# Minibinder edits against a calmodulin-alpha-like protein

The target is a calmodulin-alpha-like protein from Protostomia.

Target sequence: MADQLTVEEIEEIREGFNLFDKNEDGNIPITNLGLVMRSLGRNPTESELRDMITEIDIDKRGVVEFDDFLIMMERYMHNVSTENEIREAFRVFDPDGNGFLTVADLKDIMTTMGEQLSEEEVEEMIKDADVNNEGHINYNDYVTKMFQYQ

Starting binder: DEEVEELLEELAEEAERNRDDPEEFRRAIREIIDILVDQQDRGGDVFPFSRELLREILSLIHELILEEYRQYRRRRRRRRGRGFFRRRRRRRRR

Every structure and effect described here is a computer prediction, and no binding has been measured.

## The binder's third helix and nearby loop

What does E68R do to the starting binder, which serves as the first baseline?

The predicted effect is neutral, and the baseline stays. Like the glutamate, arginine on this third-helix site rests against target I86 and F147. It also reaches target M146 and hydrogen-bonds to its backbone, but the pose shifts and there is no net gain.

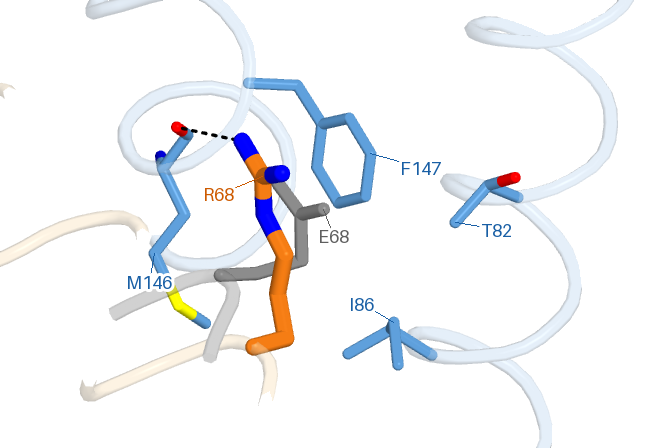
E68R beside target I86, M146 and F147, with the old side chain gray, the new one orange and target residues blue. Only one of the repeated predictions is pictured each time, with dashes for its possible hydrogen bonds; the discussion ignores those that don't recur across predictions.

How does a mutant with D45S, L58I, L64A and L66I fare?

It is predicted to bind far more weakly. Binder S45, in a loop, lets go of target P95. On the third helix, I58 keeps the leucine's partners, A64 only grazes target I86, and I66 trades target E115 for Q116. Thinner hydrophobic packing may contribute, but no edit can be singled out.

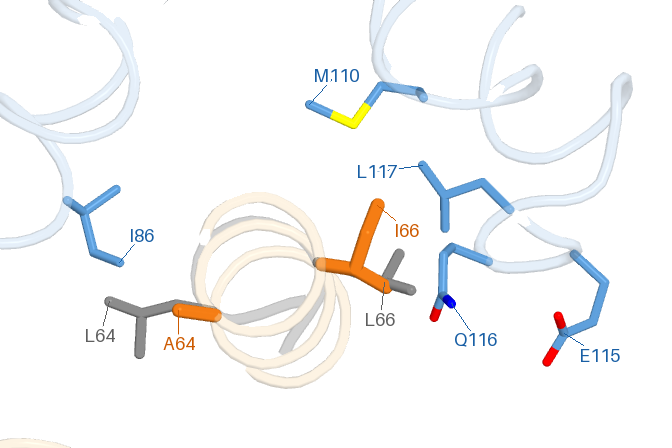
L66I and L64A with target I86, M110, E115, Q116 and L117.

What happens with Y72H?

The predicted effect is negative. The binder's tyrosine hydrogen-bonds to target D128 and lies against Y142, M146 and Y149. Histidine keeps only M146, probably because the smaller ring cannot span this site.

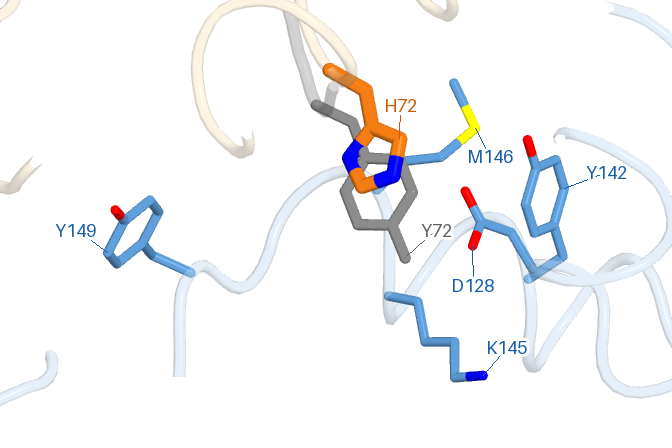
Y72H with target D128, Y142, M146 and Y149.

And with Y72F?

This mutant is predicted to bind more weakly than the baseline. Phenylalanine lacks only the hydroxyl, yet it too retains just target M146. The tyrosine's extra reach and polar tip appear to help seat the ring.

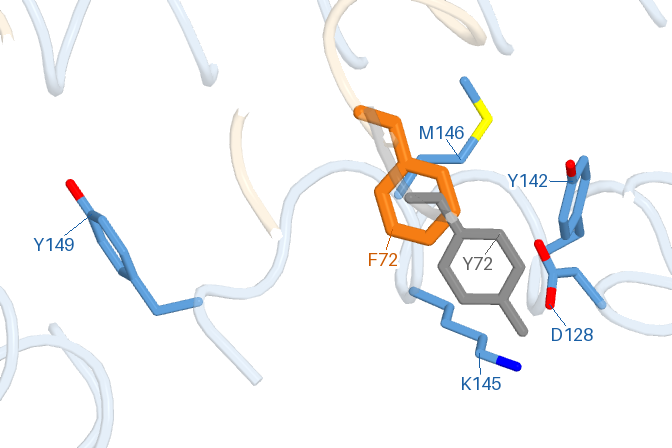
Y72F with target D128, Y142, M146 and Y149.

## Contacts along the second and third helices

Does D41N, on the binder's second helix, make a difference?

Predicted binding is essentially unchanged, so the baseline stands. A salt bridge to target R91 becomes a hydrogen bond, which suggests that a neutral polar partner is enough here.

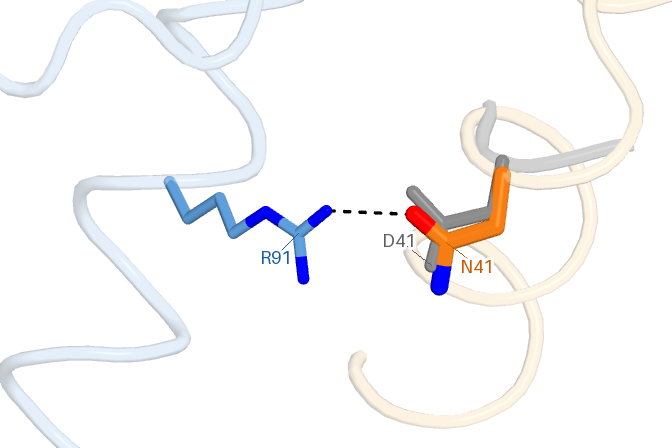
D41N and target R91, with the old binder laid onto the new pose.

What comes of combining R30M, L66P, E68R and Y69E?

The predicted effect is strongly negative. The model cannot place this mutant reliably, so its contacts are unknown. In the baseline, binder L66 and Y69 cover a hydrophobic patch around target L117. Proline tends to break helices and glutamate suits such patches poorly, but neither suspect is tested alone here.

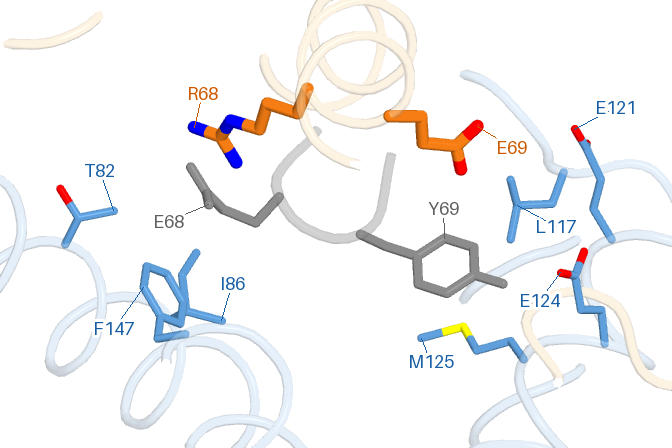
E68R and Y69E laid onto the earlier pose, near target I86, L117, M125 and F147.

How does H62R, on the third helix, compare?

The mutant is predicted to bind more tightly and becomes the baseline. Arginine keeps the histidine's contact with target I109, M110 and M113, while its backbone hydrogen bonds go to I109 and M110 instead of I109 and M113. Its long chain and hydrogen-donating tip plausibly suit carbonyls at the end of a target helix. Meanwhile, binder Y69 takes over from Y72 in hydrogen-bonding to target D128.

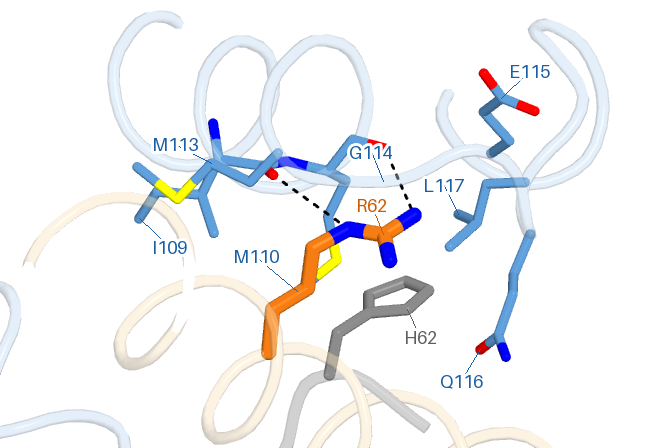
H62R with target I109, M110 and M113.

## The far end of the third helix and its surroundings

What about R26L, R75W, R76E and R93K together?

Their predicted effect is negative, and the pose shifts. Binder position 26 loses its salt bridge to target E85, and position 76 loses those to E124 and D128. Binder W75 gives up backbone hydrogen bonds to target M146 and Y149 and leans on the target's own R75, while K93 has no lasting contact. Losing positive charge beside acidic residues is a likely cost, though the edits cannot be separated.

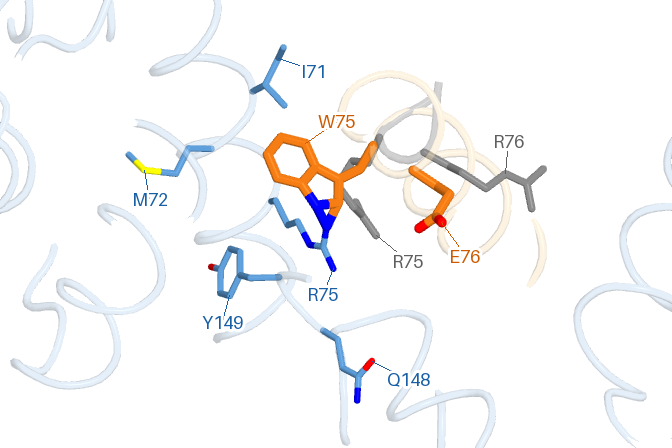
R75W and R76E near target R75, Q148 and Y149, with the old binder laid onto the new pose.

Where do Y69W, Q71L, Y72W and R93Y lead?

This mutant is predicted to bind more tightly, and all four edits join H62R in the baseline. In a shifted pose, binder W69 keeps the hydrogen bond to target D128 and lies along E121, E124 and M125. Binder W72 covers target D128, Y142, K145 and M146, including the Y142 and M146 surface that Y69 has left. Binder L71 meets target V80 where glutamine had no regular partner, and Y93 makes no lasting contact. The larger rings probably fill this region better, but the credit belongs to the set.

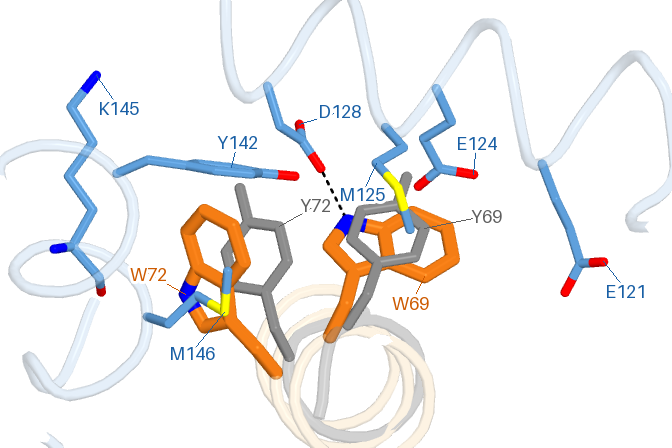
Y69W and Y72W with target M125, D128, Y142 and M146, the old binder laid onto the new pose.

## The face toward target I86, M113 and M146

What does E68R do on this baseline?

Here the predicted effect is negative. Arginine again keeps target I86 and F147 and bonds to the M146 backbone. As the pose moves, however, binder R75 loses its own bond to that backbone, and binder R62 loses one to target I109. The arginines at 68 and 75 may compete, and an edit's effect evidently depends on its surroundings.

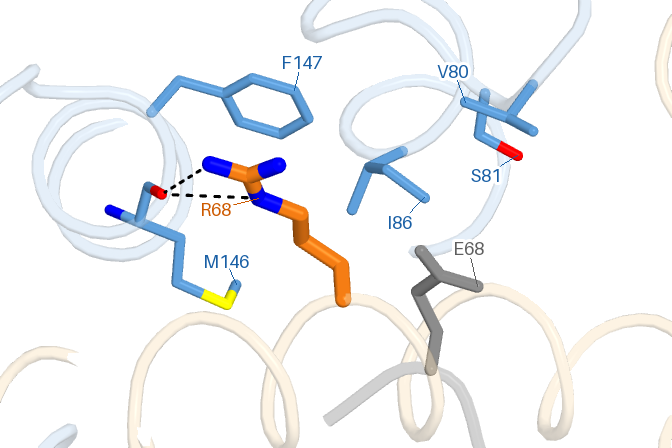
E68R with target I86, M146 and F147.

How do R26K, E68W, R70N and W72V work out?

Much weaker binding is predicted. Binder W68 gains broad contact, adding target F90, Y142, V143 and M146, but V72 holds only M146. Binder K26 drops the arginine's hydrogen bonds to target N79 and S81, and N70 forfeits a salt bridge to target E121. Shrinking position 72 fits the earlier losses there, although any of these edits could contribute.

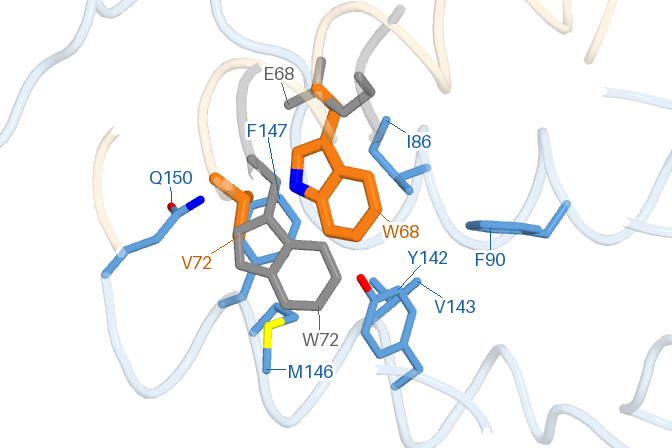
E68W and W72V with target I86, F90, Y142, M146 and F147.

Does S59A, on the third helix, change anything?

The predicted effect is negligible, and the edit is not kept. Serine only brushes target M113 and G114, whereas alanine settles against M113. That small gain may be offset as the pose shifts and binder R62 loses its bond to target I109.

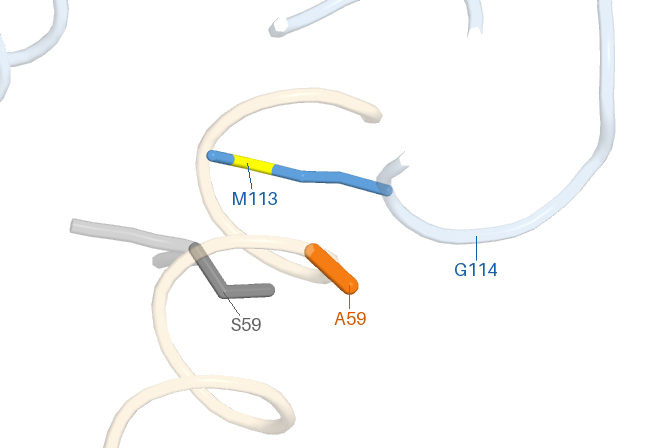
S59A with target M113 and G114.

## Around target M125 and E74

What is the effect of W69E?

The mutant is predicted to bind far more weakly. Glutamate still touches target M125 and hydrogen-bonds to Y142, but the ring's contacts with target E121, E124 and D128 vanish. The pose shifts, and binder R73 and R77 lose salt bridges to target E121 and E124, respectively. Removing a large ring and placing a negative charge among acidic residues probably both hurt.

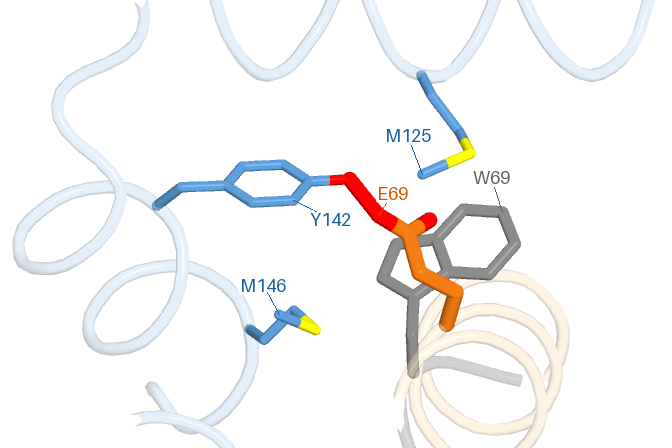
W69E with target M125, Y142 and M146, the old binder laid onto the new pose.

How does the binder respond to F47L, W69I, L71R and R82K?

The predicted effect is negative. Binder L47, in the loop, loses target V92, and R71 loses target V80. Binder I69 makes hydrophobic contact with target M125, Y142 and M146 but cannot hydrogen-bond to D128. Position 82 has no stable partner before or after. The loss plausibly reflects some mix of these missing contacts.

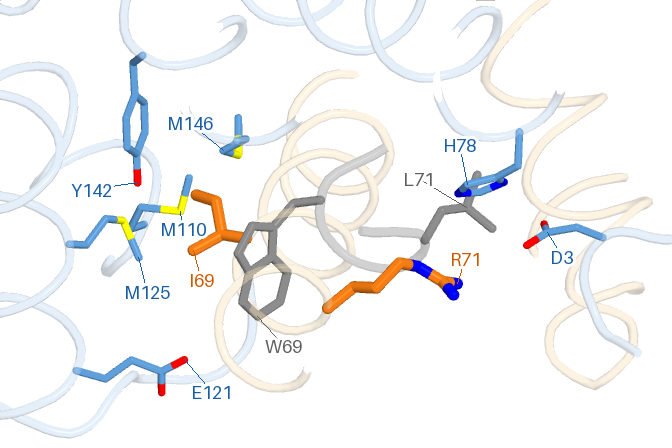
W69I and L71R with target E121, M125, Y142 and M146.

What does R74N do?

Predicted binding stays about level, and the baseline remains. The third helix loses a salt bridge to target E74 and the pose shifts, so this charge pair seems dispensable.

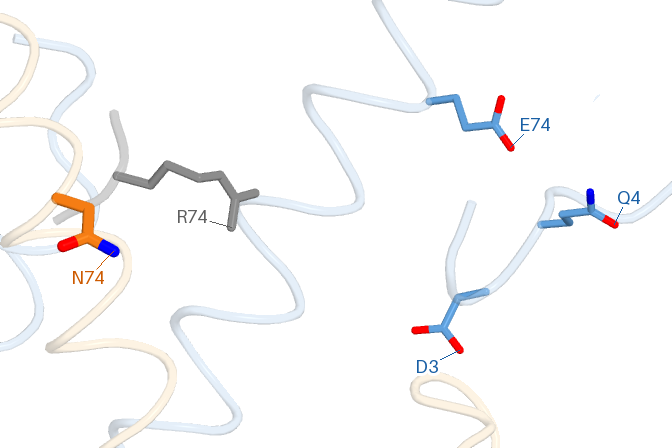
R74N with target D3, Q4 and E74.

## What the target wants from a binder

The best design carries H62R, Y69W, Q71L, Y72W and R93Y. It has a confidently modelled interface and is predicted to bind far more tightly than the start.

Final binder: DEEVEELLEELAEEAERNRDDPEEFRRAIREIIDILVDQQDRGGDVFPFSRELLREILSLIRELILEEWRLWRRRRRRRRGRGFFRRRRRRRYR

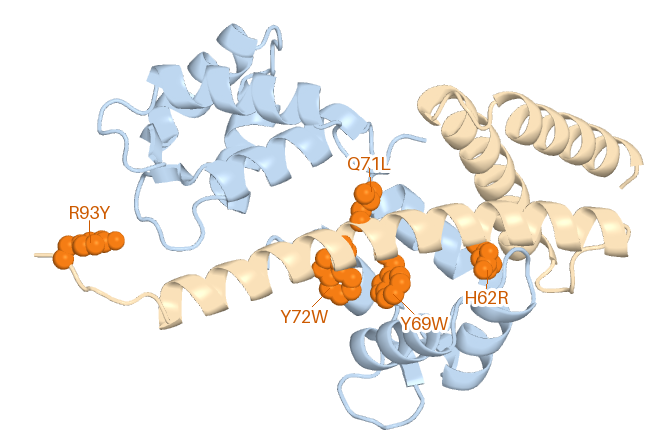
The final complex, with the target pale blue, the binder pale orange and the changed side chains as orange spheres.

The predictions favor an intact third helix with a hydrophobic face. Binder L58, I61, L64, I65 and L66 cover target I86, A89, F90, F93, M110, M113 and L117, while I33, L36 and F47 gather around target V92. These roles rest mostly on modelled contacts, since none of these positions is edited alone.

At binder position 62, the predictions favor arginine against the target backbone from I109 to E115. At 69 and 72, they favor large aromatic rings near target M125, Y142 and M146, with a hydrogen-bond donor for D128. Leucine at 71 accompanies that gain. Binder arginines at 70, 73, 76 and 77 complement target E121, E124 and D128, while positions 41, 59 and 74 tolerate the edits tried.

The predictions argue against glutamate at 69, smaller side chains at 72, and arginine at 68 in the improved binder. Proline within the third helix and acid at 76 also look risky, though both appear only alongside other edits.